User: The target is an NlpC/P60 domain-containing protein from bacteria.

Target sequence: MGNLDVQLNARPPVQRSVNITSLGQEIVNYAKQLIGTPYVWGGTTPNGFDCSGFVQYVFNHCGVSLPRTSEAQAQVGSMINKPSLQAGDLVFFNTDGSAFSHVGIYVGNGEFISSTTSRGVQIRSLSDPYYWGSRFDRATNPGL

Starting minibinder sequence: EKKKKMQKFFKKALKFYEKMLKKAEKNPKLYKKALELLYAFDAAPRMAAKEFKKNQKKMKKEFGL

This is the structural model for those sequences.
Amino acid sequence: MGNLDVQLNARPPVQRSVNITSLGQEIVNYAKQLIGTPYVWGGTTPNGFDCSGFVQYVFNHCGVSLPRTSEAQAQVGSMINKPSLQAGDLVFFNTDGSAFSHVGIYVGNGEFISSTTSRGVQIRSLSDPYYWGSRFDRATNPGL
Amino acid sequence: EKKKKMQKFFKKALKFYEKMLKKAEKNPKLYKKALELLYAFDAAPRMAAKEFKKNQKKMKKEFGL
Repeated sequence: MGNLDVQLNARPPVQRSVNITSLGQEIVNYAKQLIGTPYVWGGTTPNGFDCSGFVQYVFNHCGVSLPRTSEAQAQVGSMINKPSLQAGDLVFFNTDGSAFSHVGIYVGNGEFISSTTSRGVQIRSLSDPYYWGSRFDRATNPGL
Repeated sequence: EKKKKMQKFFKKALKFYEKMLKKAEKNPKLYKKALELLYAFDAAPRMAAKEFKKNQKKMKKEFGL
């Protein structure tokens, strides 16, 4: 029985996503295959990524073009409130002295994936109490 | 050249942050500070590299390195 839509029990809307891979979920699935890829400043390939190069590469693999820099990526698409995040949305962090200086991809369950210097591509929490939780700046849906 | 120098610096800085974490292992206040510094480096390595170079002596003293 499909989810959704015919939604027997009727309502807004949530039931069909279980059996259908959305483009956002396809982006997340591919991003997760790259966990551990090292960080390389200016990198845009699986030999090494910087943060926005990782996002650009994953999205391009799934047929979506994004600009090269995290600052430009922050301007693409529609702003998303944190409670409304869905898989594949972009999440941006403000570092000291620089807005939108780090970007990752929301993977669900309050978590995001991004390329970092210490462990390469890895997953962290949007509520991390040491750094990431207080540095979240905005999220965007890049037209998925 | 410039990218190679930057990558070599990242490796050096990460070794230093690892030492800070190990040294702070049983001191929750210092451990939190070491993680904040490491995660700032994860998020913005070029900006954090400038702060690292500026403050390395202070960090060594603070962490007993």

All structures and verdicts on binding here are predictions from a modeled interface, not measurements.

What does K2->R do in the binder?

Advisor: Binder K2, in helix 1, has no lasting contact with the target. The replacement ranks about the same. Arginine finds no steady partner either, so the starting design remains the parent, the best design so far.

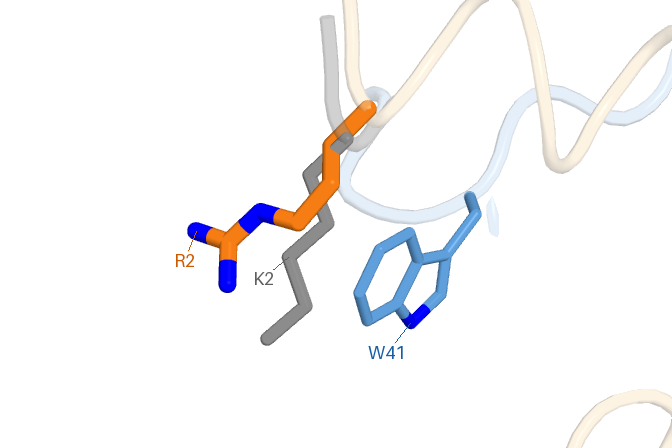
K2->R near target W41, with the old side chain gray, the new one orange and the target blue. Only one of the repeated predictions is pictured each time, with dashes for its possible hydrogen bonds; the text follows the consensus of the predictions, so the two can differ.

User: What about E36->Q + D42->E?

Advisor: Both sit in helix 2. E36 rests on target Y130, while D42 touches target T116 and W132 and hydrogen bonds to the backbones and side chains of T117 and S118. The pair ranks worse and is dropped.

Q36 stays on Y130. E42 reaches target Q122 and forms a salt bridge with R124, but its side chain gives up the bonds to the T117 and S118 backbone. Binder Q7 also loses its hydrogen bonds to the target backbone. The longer acid may fit this loop poorly, though its effect is not isolated.

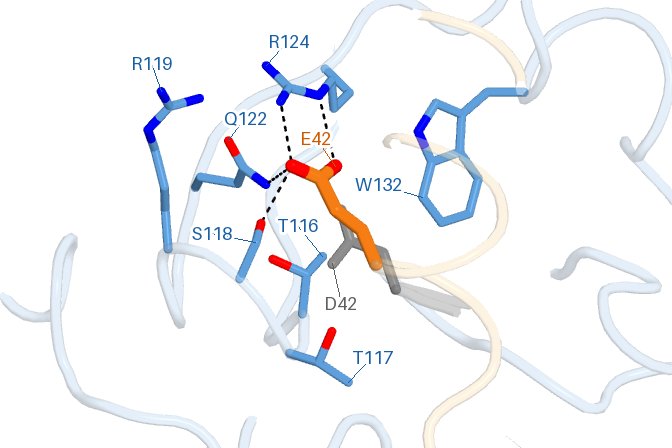
D42->E among target T116, T117, S118, Q122 and R124.

User: How does A44->N + M47->L fare?

Advisor: A44, in the loop before helix 3, lies against target T95, and M47, in helix 3, grazes target D96. This round comes out ahead in the prediction and becomes the parent. N44 adds a hydrogen bond to T95, while L47 only brushes T95 and D96. Pairing an amide with threonine is a plausible source of the gain, but either replacement could contribute.

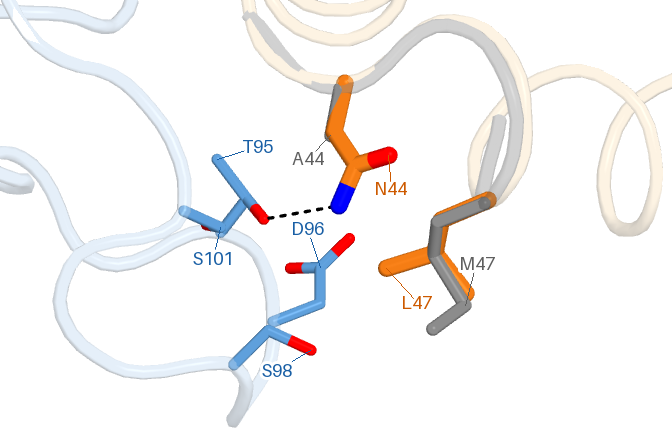
A44->N + M47->L beside target T95, D96, S98 and S101.

User: And N44->W + P45->F?

Advisor: N44 hydrogen bonds to target T95, and P45, at the start of helix 3, nestles against target Y39 and T117. The variant ranks far worse and is discarded. It has no reliable predicted placement on the target, so new contacts cannot be read. The aromatic rings may overcrowd this turn, or losing proline may change its shape.

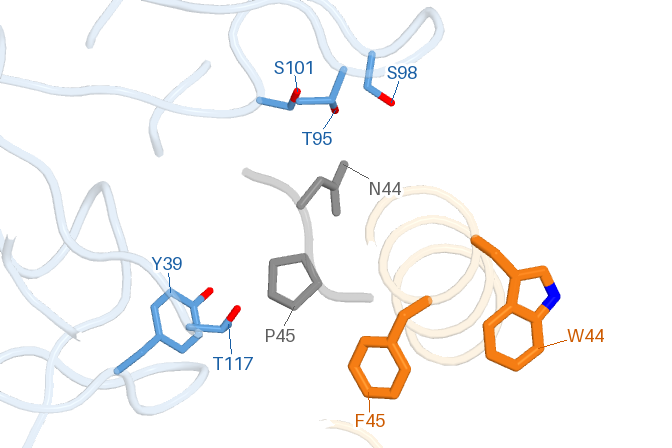
N44->W + P45->F laid onto the parent's pose, near target Y39, T95 and T117.

User: What happens with R46->E?

Advisor: R46, in helix 3, leans on target W41. The charge reversal is computed to be favorable and is carried forward. E46 keeps that contact and adds a hydrogen bond to W41, and binder K2 now touches the same tryptophan. A carboxylate can accept a hydrogen bond from the indole NH, which arginine's side chain cannot, and that probably explains the gain.

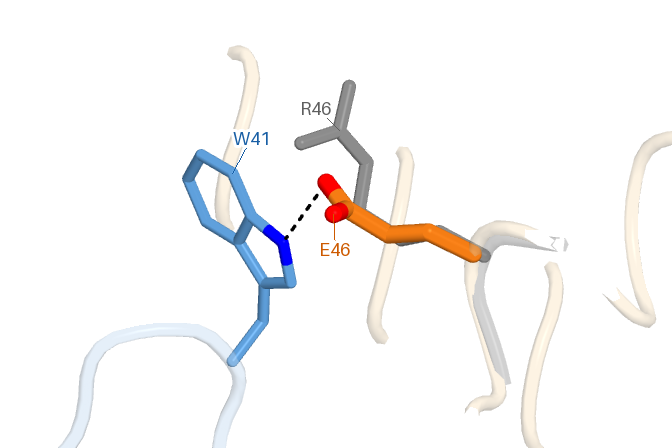
R46->E next to target W41.

User: What does L35->V change?

Advisor: L35, in helix 2, lies against target Y130. The ranking is essentially unchanged, and the parent keeps leucine. Valine still reaches Y130, and binder E36 now touches that ring too, suggesting that a smaller hydrophobic side chain suffices here.

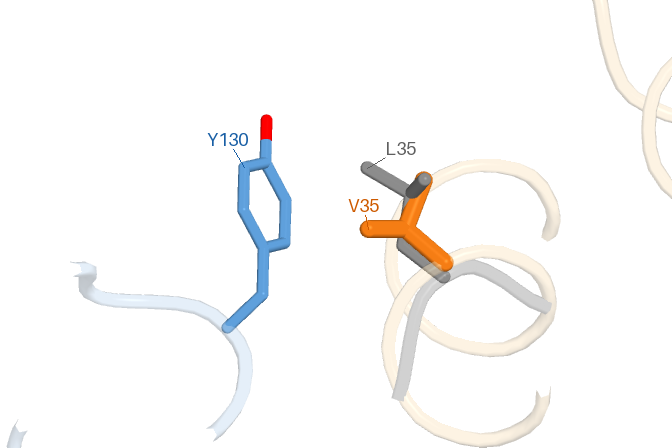
L35->V beside target Y130.

User: How about N44->A + E46->Y?

Advisor: Loop residue N44 hydrogen bonds to target T95, and E46 in helix 3 does so to target W41. The pair comes out behind in the prediction and is not kept. A44 still touches T95 and Y46 only skims W41, with neither hydrogen bond surviving. Those losses likely matter, though their shares cannot be separated.

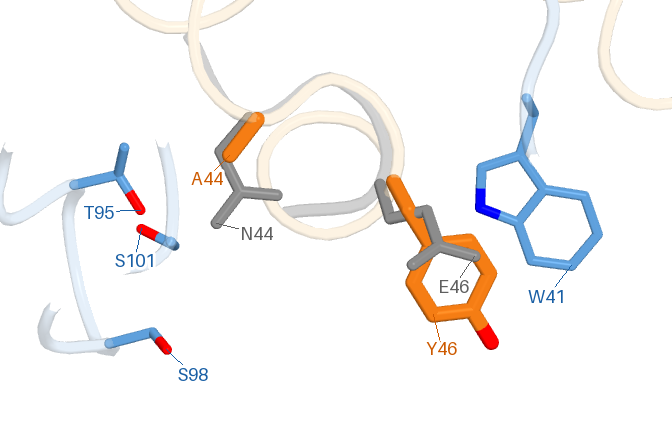
N44->A + E46->Y with target W41, T95, S98 and S101.

User: What comes of D42->E + N44->S?

Advisor: D42 sits against target T116 and hydrogen bonds with T117 and S118, while N44 bonds to target T95. This round ranks far worse, so the parent stands.

E42 again reaches target Q122 and R124 while losing the side-chain bonds to the loop backbone. S44 makes only glancing contact with T95 and D96, and binder K2, Q7 and F10 lose contacts with target W41. Both rounds containing E42 suggest that its salt bridge is a poor trade for aspartate's fit, although neither tests it alone.

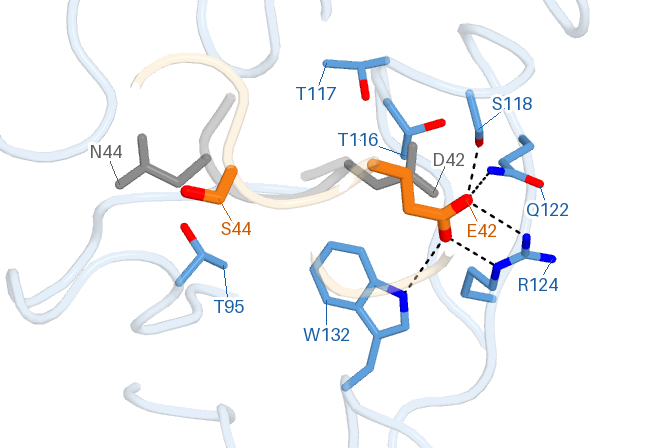
D42->E + N44->S among target T95, T117, S118, Q122 and R124.

User: And M6->F + L47->I?

Advisor: M6, in helix 1, rests on target W41, and L47, in helix 3, lightly brushes target T95, D96 and S98. The combination is computed to be unfavorable and is set aside. F6 still meets W41, and I47 still grazes T95 and D96. Such similar contacts do not explain the decline.

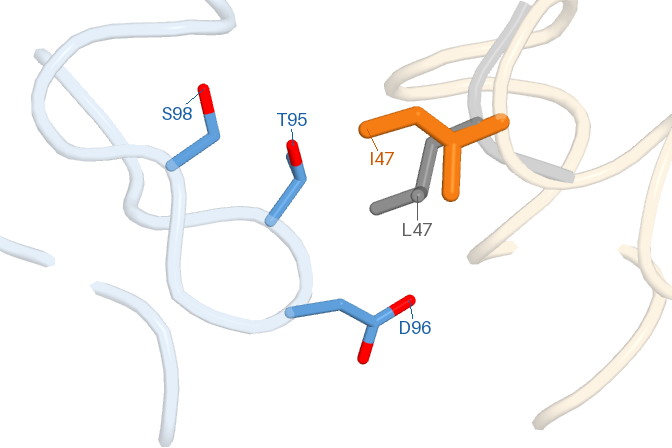
L47->I near target T95, D96 and S98.

User: What is the effect of E36->L?

Advisor: In the current parent, E36 in helix 2 forms a salt bridge with target R135. The replacement comes out about level, and E36 stays. Leucine loses the bridge and only skims target Y130 and Y131, so this charge pair appears dispensable.

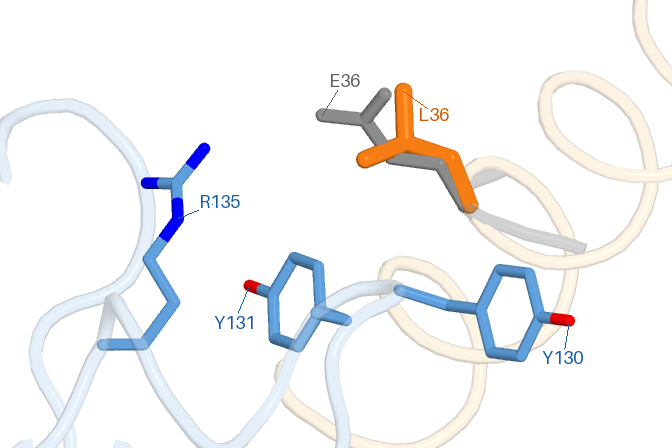
E36->L with target Y130, Y131 and R135.

User: What about F10->L?

Advisor: F10, in helix 1, fits against target Y39, W41 and T117. The change is computed to be roughly neutral and is not adopted. Of those partners, leucine keeps only Y39, while binder L38 settles against target S118. That may compensate, or the ring's wider reach may add little.

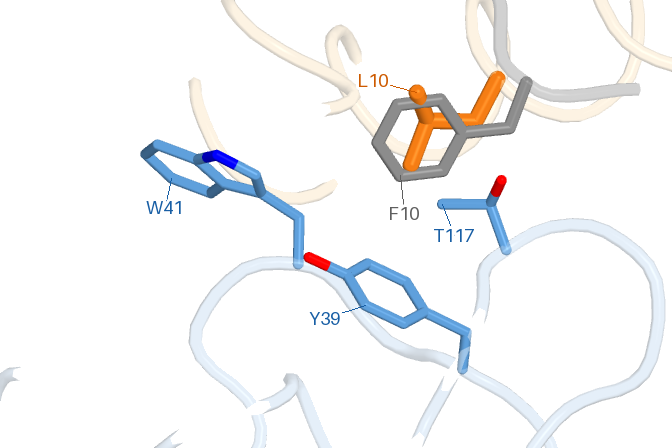
F10->L beside target Y39, W41 and T117.

User: How does L38->R do?

Advisor: L38, in helix 2, is in faint contact with target S118. The variant ranks worse, so leucine remains. R38 lies more fully against S118 but brings its positive charge close to target R119 and R124. Repulsion from those arginines probably outweighs the added contact.

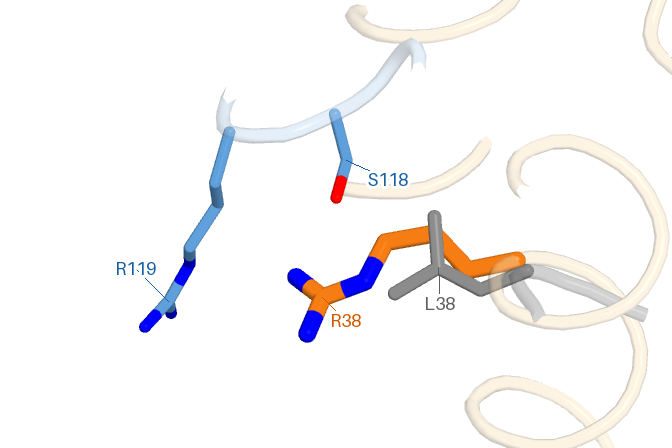
L38->R near target S118 and R119.

User: And F10->M + A40->L?

Advisor: F10 touches target Y39, W41 and T117, and A40, in helix 2, sits against target Y131. The pair comes out behind in the prediction and is dropped. M10 keeps Y39 and T117 but loses W41. L40 still meets Y131, but binder A43 no longer does, and binder Y39 loses target D128. Since F10->L loses W41 without penalty, extra bulk at position 40 is a reasonable but unproven suspect.

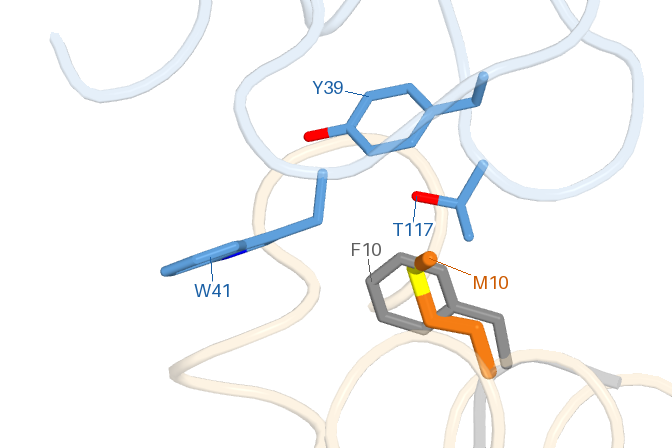
F10->M with target Y39, W41 and T117.

User: What happens with L14->T + K32->A?

Advisor: L14, in helix 1, contacts target S118, and K32, in helix 2, lies on target Y130. This round ranks better and becomes the parent.

Both smaller residues keep their partners. Binder E18 gains a salt bridge with target R119, binder F41 meets S118, and binder D42 trades a hydrogen bond to the side chain of target T117 for one made through its own backbone. Trimming these side chains may let the helices settle against the target loops, but neither replacement can take the credit alone.

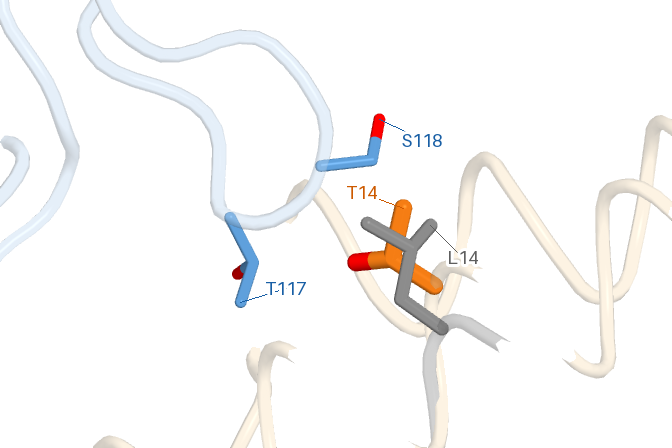
L14->T beside target T117 and S118.

User: How about F10->W + E25->K?

Advisor: Both lie in helix 1, where F10 meets target Y39, W41 and T117 and E25 has no steady partner on the target. The pair is computed to be unfavorable and is not kept. W10 touches the same residues, and K25 remains off the interface. Binder D42 gains a backbone-to-backbone hydrogen bond with T117, and binder L47 rests on target D96, so the contacts offer no clear reason for the drop.

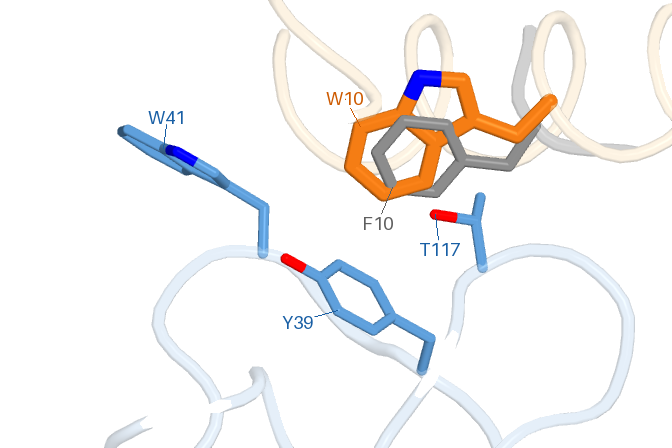
F10->W among target Y39, W41 and T117.

User: What does F10->W + E46->R give?

Advisor: F10 has those same partners, and E46 hydrogen bonds to target W41. The variant comes out far behind in the prediction, leaving the parent unchanged. W10 keeps the ring's contacts, but R46 touches W41 without the hydrogen bond, and binder E36 loses its bridge to target R135. The steeper fall fits the earlier preference for glutamate at position 46, possibly on top of a cost from tryptophan.

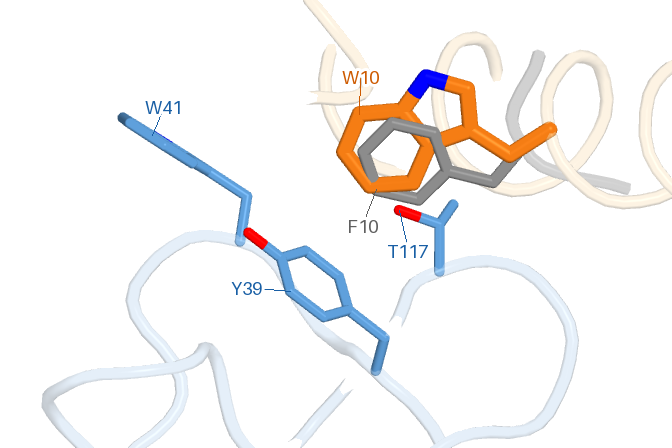
F10->W next to target Y39, W41 and T117.

User: And F10->W + L35->V?

Advisor: F10 again starts against target Y39, W41 and T117, with L35 on target Y130. The pair ranks worse and is discarded. Both new residues keep those partners, binder Y31 gains contact with Y130, and binder Q7 loses target V40. L35->V alone is neutral in an earlier parent, and every round containing W10 falls behind, so tryptophan is the likelier cause, perhaps because it is too bulky.

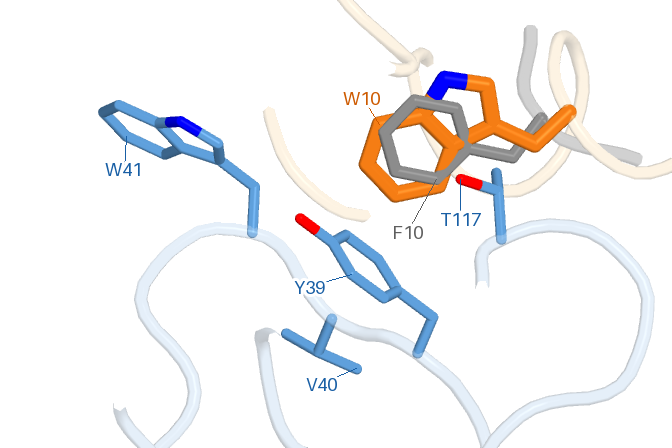
F10->W with target Y39, V40, W41 and T117.

User: What about A24->S?

Advisor: A24, in helix 1, makes no consistent contact with the target. The replacement ranks about the same and is not carried forward. Serine is also away from the interface. The bridge between binder E18 and target R119 disappears, which suggests that it contributes little.

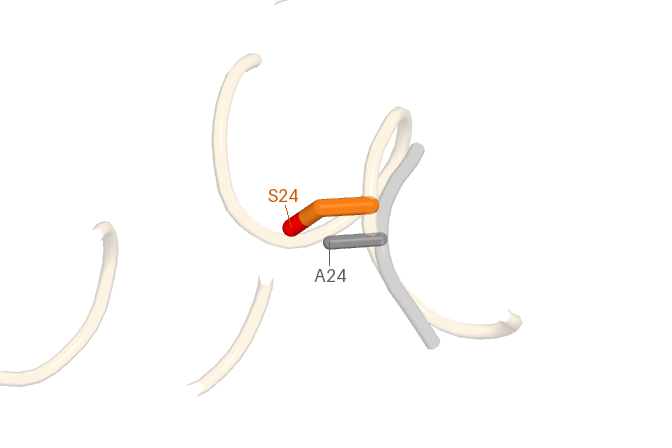
A24->S, with no target residue close enough to be drawn.

User: Which design is best overall, and what does this target want from a binder?

Advisor: The best design carries L14->T + K32->A + A44->N + R46->E + M47->L. It ranks far better than the start, and its interface is predicted with confidence.

Final sequence: EKKKKMQKFFKKATKFYEKMLKKAEKNPKLYAKALELLYAFDANPELAAKEFKKNQKKMKKEFGL

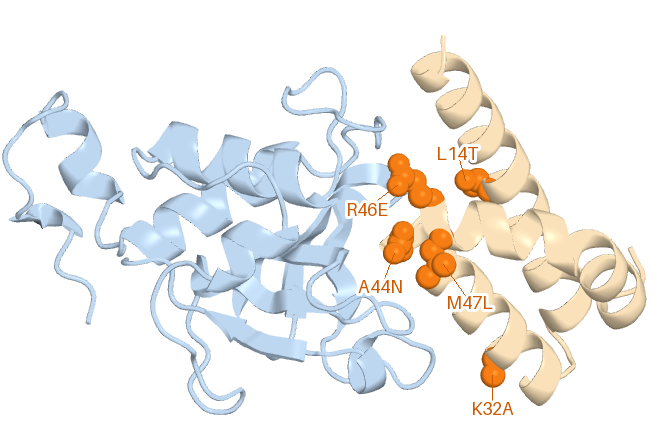
The whole final complex, with the target pale blue, the binder pale orange and side chains that differ from the start as orange spheres.

The predictions favor a binder that matches the target's loops with well-placed hydrogen bonds and covers its aromatic residues without excess bulk. At the center, the short acid of binder D42 bonds to target T117 and S118, supported by binder F41 and P45. Binder Y39, A40 and A43 cover the patch around target Y130, Y131 and W132, and the backbone of A43 bonds to target H102. Binder Y39, F41 and A43 are never varied, so their preferences remain untested.

Around target W41, the predictions favor glutamate at binder position 46, the only gain traced to a single replacement, and phenylalanine or leucine at position 10. Binder M6 and Q7 add packing and hydrogen bonds to the target backbone there. Asparagine at binder position 44, facing target T95, is favored together with L47, as are the smaller T14 and A32 as a pair. Binder position 35 tolerates valine, and position 36 tolerates leucine.

The predictions argue against arginine at binder position 38, near target R119 and R124. With less certainty, because these replacements come paired with others, they also discourage glutamate at 42, tryptophan at 10, leucine at 40 and large aromatic rings at 44 and 45.